# Antibody variants against a Nif-specific regulatory protein

A tryptophan, with its broad aromatic ring, sits on a strand of the target, a sigma 54-family Nif-specific regulatory protein from Desulfotignum. The sequence used may be just one domain of that protein. The binder is an antibody Fv, numbered sequentially along each chain. Every structure and outcome here comes from prediction, and none from experiment.

Target: MAHQLTSITGIVIPASWDTSGAILGSAIVTFDEDIVTVADTRAGRLLLQHLRKTVTVRGTLTTGTGSKTIEVLDFHLSNPGDAA

Starting design: VH: EVQLQQSGAELVRPGASVKLSCTTSGFTSIAFYIHWVKQRPEQGLEWIGRLRPYNGSTKYDPKFQGKATITVDTSSNTAYLHLSSLTSEDTAVYYCDGLDLEEAAIYWGPGTSVTVSS VL: DIVMTQSPSSLTVTTGEKVTMTCKSSQSSPNNNPAALFLTWYQQKPGQSPKLLIYWFAMRHSGVPDRFTGSGSGTDFTLSISGVQAEDLAVYYCQNLGLKKTTFGAGTKLELK

Predicted starting complex, target first:
């Protein structure tokens, strides 16, 4: 497993649900077409208030086999072009 | 709010090539994608491929490798689907659709009918 | 290759009935959780282009009536229509919509008696 502090920009999407269809967790779709799951922490859960919005998230990125997860330190809303 | 316009019906002979166009009023998002979809008469939807206008990146279904080529003219907000070596199997309606990840929306064009007939 | 299997291939019902149709993905992909997240349902009425009904497997597109409900988990997804109306005559397609590749199901045709 690789750990790194990084900043990613992308669109917040839902990534997990309970059985009733309520959204429990999120992911970030980057403009490089990566999908990064948001770890279940207080800061990460705040992203559920920003579905479909472009955010820049700062945190610890963990790269596993076929997966990426970010443990969020903080984030801000951003313009779609900022990723470039 | 995004509108897609597609070129008119095509009647072509086997072996020919055709170039279909899809013009949209809103290439305004880095998160915008154009997909091309084939629908043969009385049949389901088949994904051909997609274009990301922002960087020109394309992906194709392996079934359409060598058959289809997708290009873009960003100055005119127009995507093109080029189909080569046409056969009767290529007779279909060809749709473009626009995927906008920020709007969580998928906008379909009206389709272009291509008839391959001897 | 991901195969999307829809069932049944057709349904014949009376107006006011509840209908349910399913869409199953051949793969559950953890790195492709977005495939399940991008699970999309379309309605195609005769002679028309497909129209978006449901995105992210359960989110109703703007203007879609409340009688349409998407649900599911893992590889199994369901579209339900409570109180079917005549205007719901269509073929319904699911799609595993990915940024790099995508696959449609074969469709479920809804007919009224």
């Amino acid at each position: 497993m690789a750990h790194q502090l990084t900043s990613i920009t992308g669109i917040v999407i839902p990534a997990s649900w309970d059985t009733s269809g309520a959204i429990l967790g999120s992911a970030i779709v980057t403009f490089d077409e990566d999908i990064v799951t948001v770890a279940d922490t207080r800061a990460g859960r705040l992203l559920l208030q920003h579905l479909r919005k472009t955010v820049t998230v700062r945190g610890t990125l963990t790269t596993g086999t076929g997966s990426k997860t970010i443990e969020v330190l903080d984030f801000h809303l951003s313009n779609p072009g900022d990723a470039a | 709010e995004v509108q897609l316009q597609q070129s008119g019906a095509e009647l072509v002979r086997p072996g020919a090539s055709v170039k279909l166009s899809c013009t949209t009023s809103g290439f305004t998002s880095i998160a915008f994608y154009i997909h091309w979809v084939k629908q043969r008469p009385e049949q389901g939807l088949e994904w051909i491929g997609r274009l990301r206008p922002y960087n020109g990146s394309t992906k194709y279904d392996p079934k359409f490798q060598g058959k289809a080529t997708i290009t873009v003219d960003t100055s005119s907000n127009t995507a093109y689907l080029h189909l080569s070596s046409l056969t009767s199997e290529d007779t279909a309606v060809y749709y473009c659709d626009g995927l906008d990840l920020e709007e969580a929306a998928i906008y379909w064009g009206p389709g272009t009918s291509v008839t391959v007939s001897s | 290759d991901i195969v999307m299997t829809q069932s049944p291939s057709s349904l014949t019902v009376t107006t006011g009935e509840k209908v349910t149709m399913t869409c199953k993905s051949s793969q559950s992909s953890p790195n492709n959780n977005p495939a399940a997240l991008f699970l999309t349902w379309y309605q195609q009425k005769p002679g028309q282009s497909p129209k978006l009904l449901i995105y992210w497997f359960a989110m109703r597109h703007s203007g879609v009536p409340d009688r349409f409900t998407g649900s599911g988990s893992g590889t199994d997804f369901t579209l339900s229509i409570s109180g079917v109306q005549a205007e719901d005559l269509a073929v319904y397609y699911c799609q595993n919509l990915g940024l790099k590749k995508t696959t449609f199901g074969a469709g479920t045709k809804l007919e009224l008696k």

The baseline is the best design so far, beginning with this one, and each variant is built on it and compared with it.

## 1. Heavy Y33D, light L37I, light Y55N

All three original residues make only faint contact: heavy Y33 with target E33, light L37 with target W17, and framework residue light Y55 with target R52. Predicted affinity is far lower. The variant has no reliable pose, so its contacts cannot be read. An aspartate near target E33 could cause charge repulsion, but the other changes may contribute.

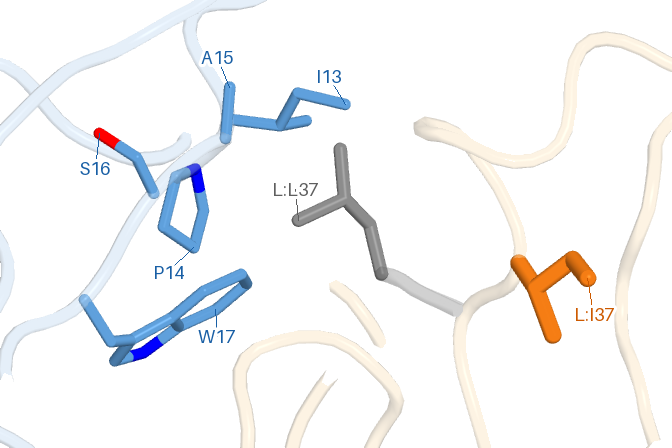
Light L37I, laid onto the earlier pose near target I13, P14 and W17, with the old side chain gray, the new one orange and the target blue. Dashes in these pictures mark polar contacts in a single prediction; the discussion ignores those that don't recur across predictions.

## 2. Heavy Y33D, light Y55S, light K100E

Heavy Y33 and light K100 both graze target E33, while light Y55 brushes target R52. The variant comes out far behind in the prediction, again without a trustworthy pose. Adding acids beside the target's glutamate is a plausible cause, though both large setbacks also remove light Y55.

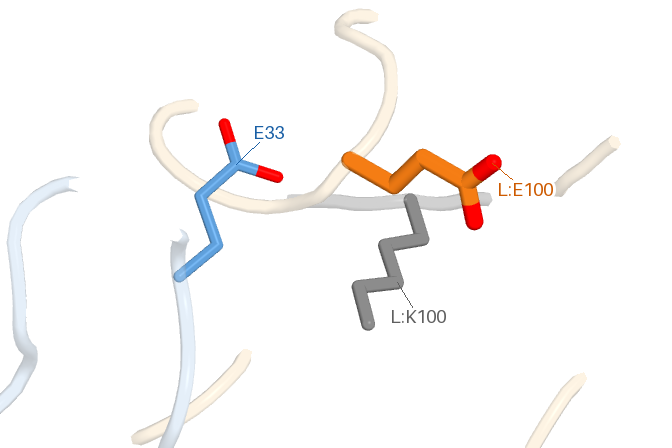
Light K100E beside target E33.

## 3. Heavy I30Y, heavy L101K, light N31K

Heavy I30 rests against target F31 and P80, heavy L101 lies against target I11, and light N31 skims target G66. Predicted affinity is about the same, and the baseline stays.

The pose shifts. Heavy Y30 keeps the old contacts and adds target G81, heavy K101 forms a salt bridge with target E33, and light K31 lightly meets target A15 to W17. Heavy R52 and N55 gain polar bonds to target D32, but light W56 loses target P14 and light F57 loses target W17. The polar gains may simply offset the lost aromatic packing.

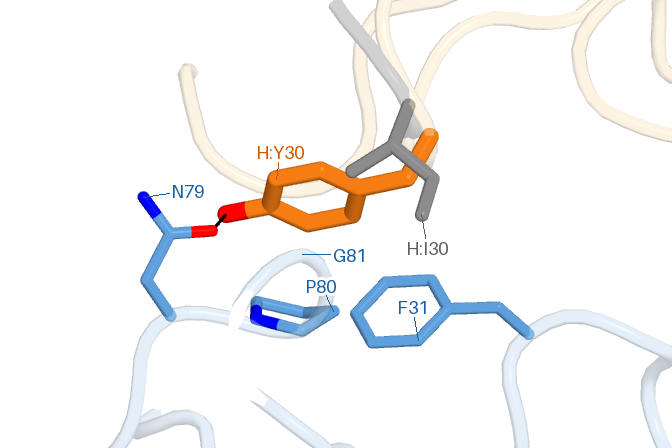
Heavy I30Y near target F31, P80 and G81, with the old binder laid onto the new pose.

## 4. Heavy A104Y, light N31T

Heavy A104 is in marginal contact with target R52, as is light N31 with target G66. The modelled interface is essentially unchanged, and neither change is kept. Heavy Y104 still only grazes target R52, and light T31 brushes target S16. Apparently neither finds a firm partner.

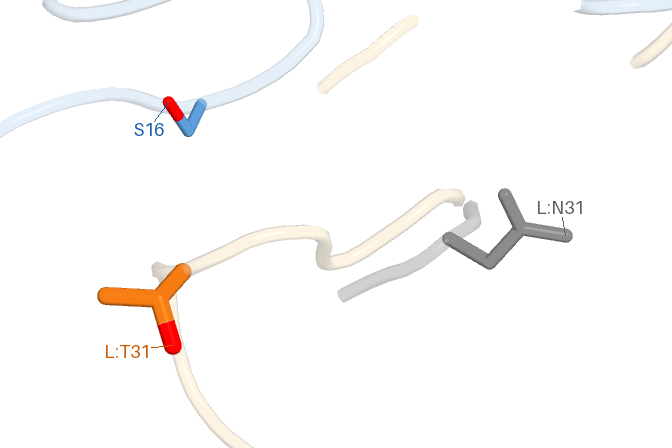
Light N31T near target S16, with the old binder laid onto the new pose.

## 5. Heavy R50S, heavy Y54E, heavy A104G

Heavy R50 forms a salt bridge with target E33. Heavy Y54 and A104 just reach target A84 and R52, respectively. The changes are predicted to weaken binding, and the pose becomes uncertain. Serine cannot replace arginine's charge, making the salt bridge the likeliest loss, although this variant does not isolate it.

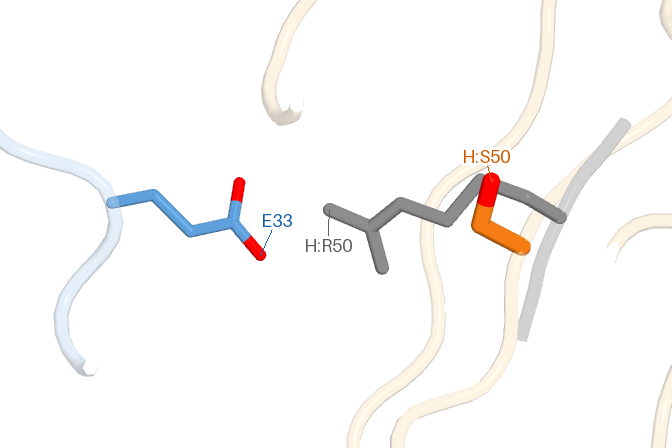
Heavy R50S beside target E33.

## 6. Heavy A31Q, heavy E102R

Heavy A31 sits at the fringe of target I11 and F31. Heavy E102 lies against target I11 and P80 and hydrogen-bonds to target T54. This variant comes out ahead in the prediction and becomes the baseline.

In a shifted pose, both new side chains contact target I11, and heavy R102 makes a backbone hydrogen bond to target R52. Heavy Y33 now hydrogen-bonds to target E33, and light N31 to target T37. Heavy I30 lets go of target P80, and heavy L101 of target I11. Glutamine offers more reach than alanine, and arginine may suit this acidic target better than glutamate, but their contributions cannot be separated.

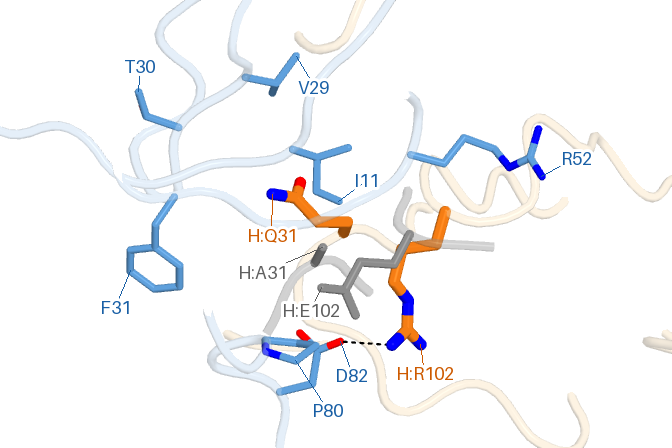
Heavy E102R and A31Q among target I11, F31, R52 and P80.

## 7. Heavy S29N, heavy Y33L, light P30F

Heavy Y33 leans against target E33 and hydrogen-bonds to it, whereas heavy S29 and light P30 have no lasting contact. The modelled interface deteriorates. None of the new residues engages the target steadily. Heavy R52 loses its packing against target E33, and light N31 loses target T37 and S67. Leucine lacks tyrosine's ring and hydroxyl, which probably loosens the cluster around the target glutamate.

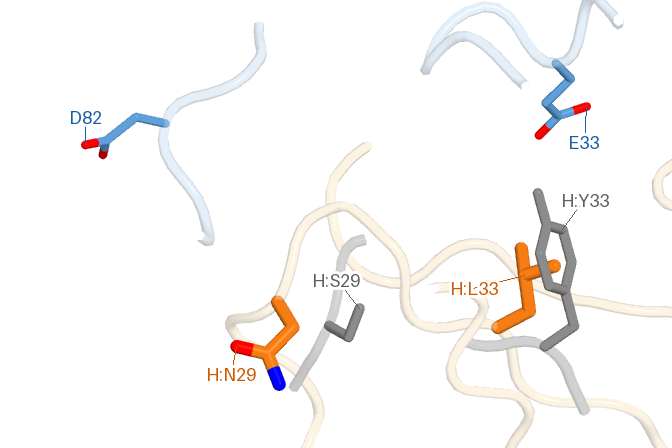
Heavy Y33L and S29N with target E33 and D82.

## 8. Light A36K, light A58L

Light A36 nestles against target W17, and light A58 just reaches target G21. The pair is expected to reduce affinity. Both new residues contact target W17, and light L58 also settles against target G21. However, heavy R102 loses its backbone bond to target R52, and light N31 loses target T37 and S67. Extra bulk around the tryptophan may displace neighbouring loops.

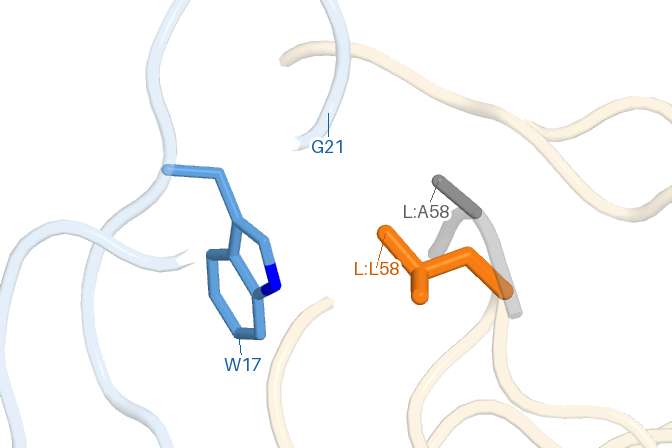
Light A58L near target W17 and G21.

## 9. Heavy S29Y, light N33I, light A35L

Light N33 skims target A15, while heavy S29 and light A35 make no steady contact. Predicted affinity is lower. Light I33 sits more firmly against target A15, but the other new residues find no partner. Light N31 loses target T37, S67 and the K68 backbone, suggesting that light CDR1 sits differently with the bulkier side chains.

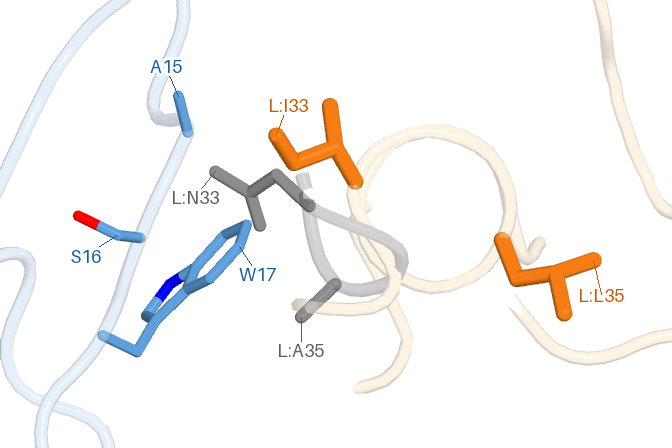
Light N33I and A35L near target A15, S16 and W17.

## 10. Light N33V, light L37A, light A58L

Light L37 lies against target I13, while light N33 and A58 graze target A15 and G21, respectively. The modelled interface improves greatly, and all three changes enter the baseline.

Light V33 lightly meets target A15, A27, I35 and T37, light A37 brushes target P14 and W17, and light L58 rests on target G21. Light P34 gains target A15, heavy L101 regains target I11, and heavy R52 forms a salt bridge with target E33. Compact nonpolar residues may let light CDR1 settle against the strands.

The hydrogen bonds of light N31 and the backbone bond of heavy R102 vanish here too, so those losses alone do not explain the earlier setbacks. Light A58L also appears in variant 8, so its value seems to depend on the accompanying changes.

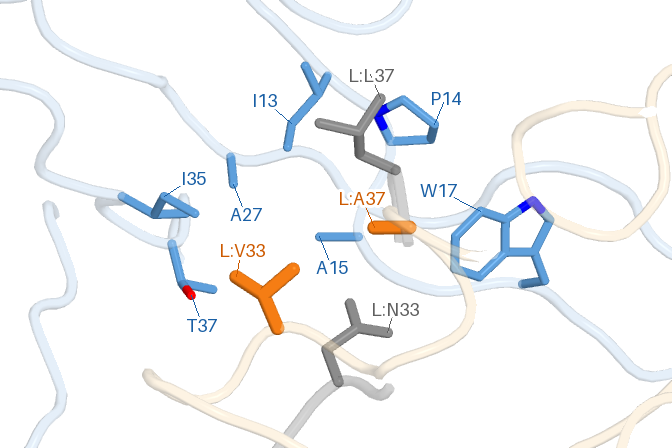
Light N33V and L37A among target I13, P14, A15, W17 and I35.

## 11. Heavy I30T, light A35I

Heavy I30 contacts target F31, and light A35 has no regular partner. The variant draws level in the prediction, leaving the baseline in place. Neither new residue holds a contact, which suggests that heavy I30's packing is dispensable.

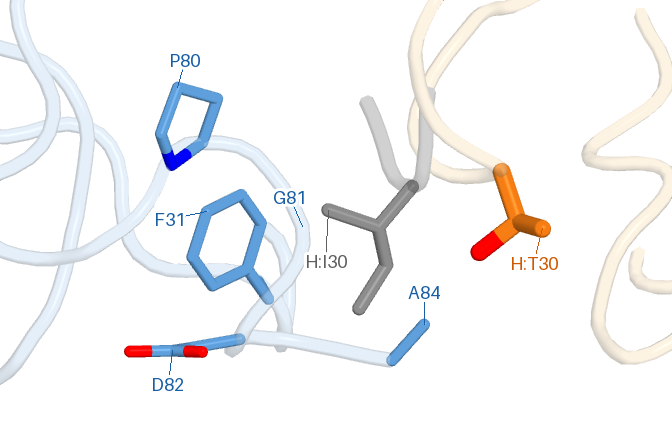
Heavy I30T near target F31, P80 and G81.

## 12. Heavy S29Y, heavy I30N, heavy L99Y

Of these residues, only heavy I30 steadily touches the target, at F31. The changes are predicted to strengthen binding and are carried forward.

Heavy Y29 lies against target G81, where the absence of a side chain leaves room for a ring. Heavy N30 and Y99 have no lasting contacts, but heavy R102 gains packing against target F31 and R52, so part of the benefit may be indirect. The same heavy S29Y finds no partner in variant 9, so its reach seems to depend on context.

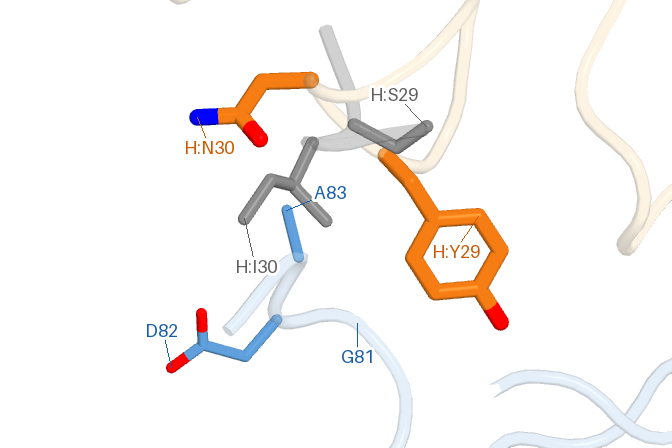
Heavy I30N and S29Y near target G81, D82 and A83, with the old binder laid onto the new pose.

## 13. Heavy Y33F, light Y55I, light L58W

Heavy Y33 hydrogen-bonds to target E33, light Y55 brushes target R52, and light L58 rests on target G21. Predicted affinity falls sharply.

Heavy F33, lacking the hydroxyl, only grazes target E33. Light I55 loses contact, and light W58 merely skims target W17, G21 and I23. Heavy R52 trades target E33, salt bridge included, for packing against target F31, and heavy R102 loses target I11. Disruption around the glutamate is a likely cause, though both light changes may add to it.

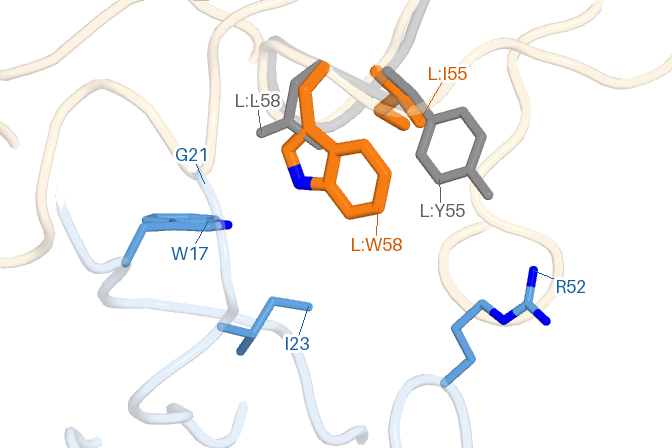
Light L58W and Y55I with target W17, G21, I23 and R52.

## 14. Light A36V, light K100S

Light A36 sits against target W17, and light K100 against target E33. The variant is expected to reduce affinity greatly. Light V36 keeps its contact, but light S100 has none. Light F38 gains target I13, while heavy A104 loses target R52. Removing a positive charge near the glutamate may be costly, and so may crowding the tryptophan, as suspected in variant 8.

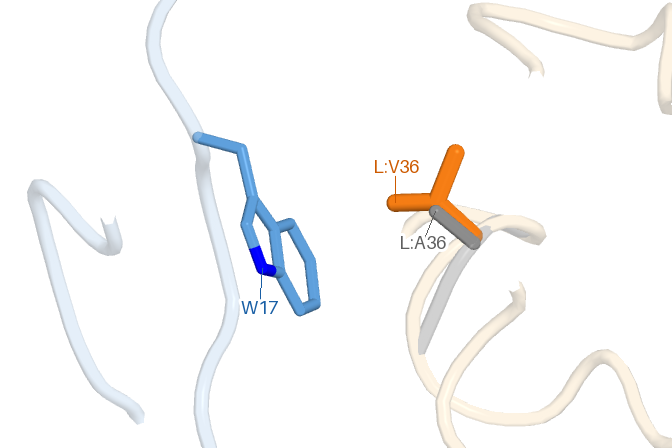
Light A36V beside target W17.

## 15. Heavy E103Q, heavy A104V

Heavy E103 grazes target R52, and heavy A104 lies against it. The pair comes out behind in the prediction. Heavy Q103 gains a backbone hydrogen bond to target R52, and heavy V104 keeps the contact. Heavy R102, however, exchanges target F31 and R52 for P80. That rearrangement, or the loss of an acid near the target arginine, may outweigh the new bond.

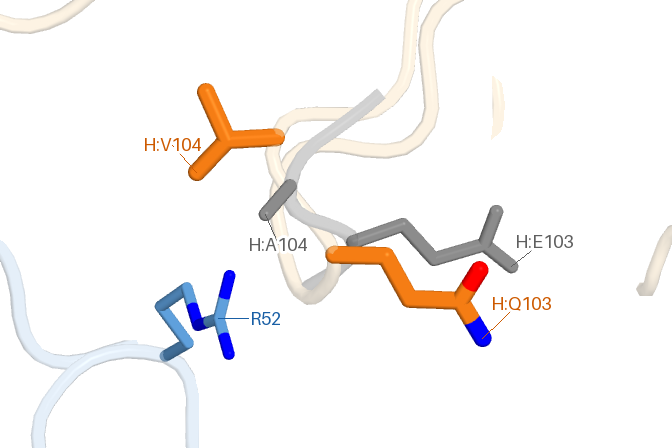
Heavy A104V and E103Q beside target R52.

## What this target wants

The best design is variant 12, with a confidently modelled interface and far higher predicted affinity than the start. It carries heavy S29Y, I30N, A31Q, L99Y and E102R, plus light N33V, L37A and A58L.

Final design: VH: EVQLQQSGAELVRPGASVKLSCTTSGFTYNQFYIHWVKQRPEQGLEWIGRLRPYNGSTKYDPKFQGKATITVDTSSNTAYLHLSSLTSEDTAVYYCDGYDLREAAIYWGPGTSVTVSS VL: DIVMTQSPSSLTVTTGEKVTMTCKSSQSSPNNVPAAAFLTWYQQKPGQSPKLLIYWFLMRHSGVPDRFTGSGSGTDFTLSISGVQAEDLAVYYCQNLGLKKTTFGAGTKLELK

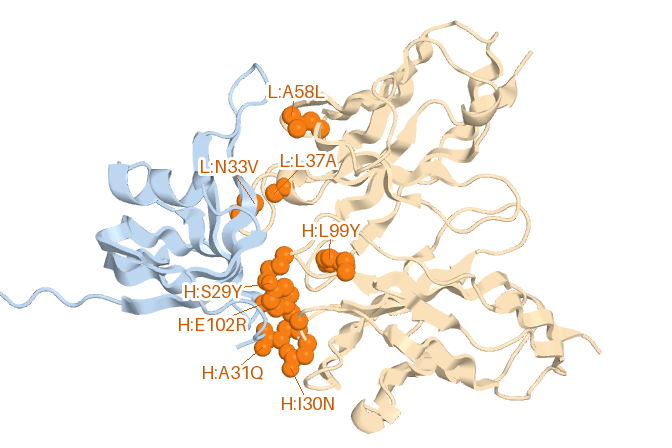
The final complex, with the target pale blue, the binder pale orange and side chains that differ from the start as orange spheres.

The predictions favor surrounding target E33 with positive charges and hydrogen-bond donors: heavy R50, R52 and Y33, and light K100. Around target I11 and F31, they favor long side chains, namely heavy Q31, L101 and R102, the last also hydrogen-bonding to target T54. Heavy Y29 adds a ring against target G81.

On the light chain, they favor compact nonpolar residues at 33, 34, 36 and 37 along target P14, A15, W17 and I35. Larger hydrophobic residues complete the surface: light W56 against target P14, L51 and R52, light F57 against target W17, light L58 against target G21, and light F38 and L99 against target I35.

The predictions argue against placing acids near target E33 or removing its partners, enlarging light A36, and replacing light Y55. These changes all come in combination with others, so each caution remains an inference.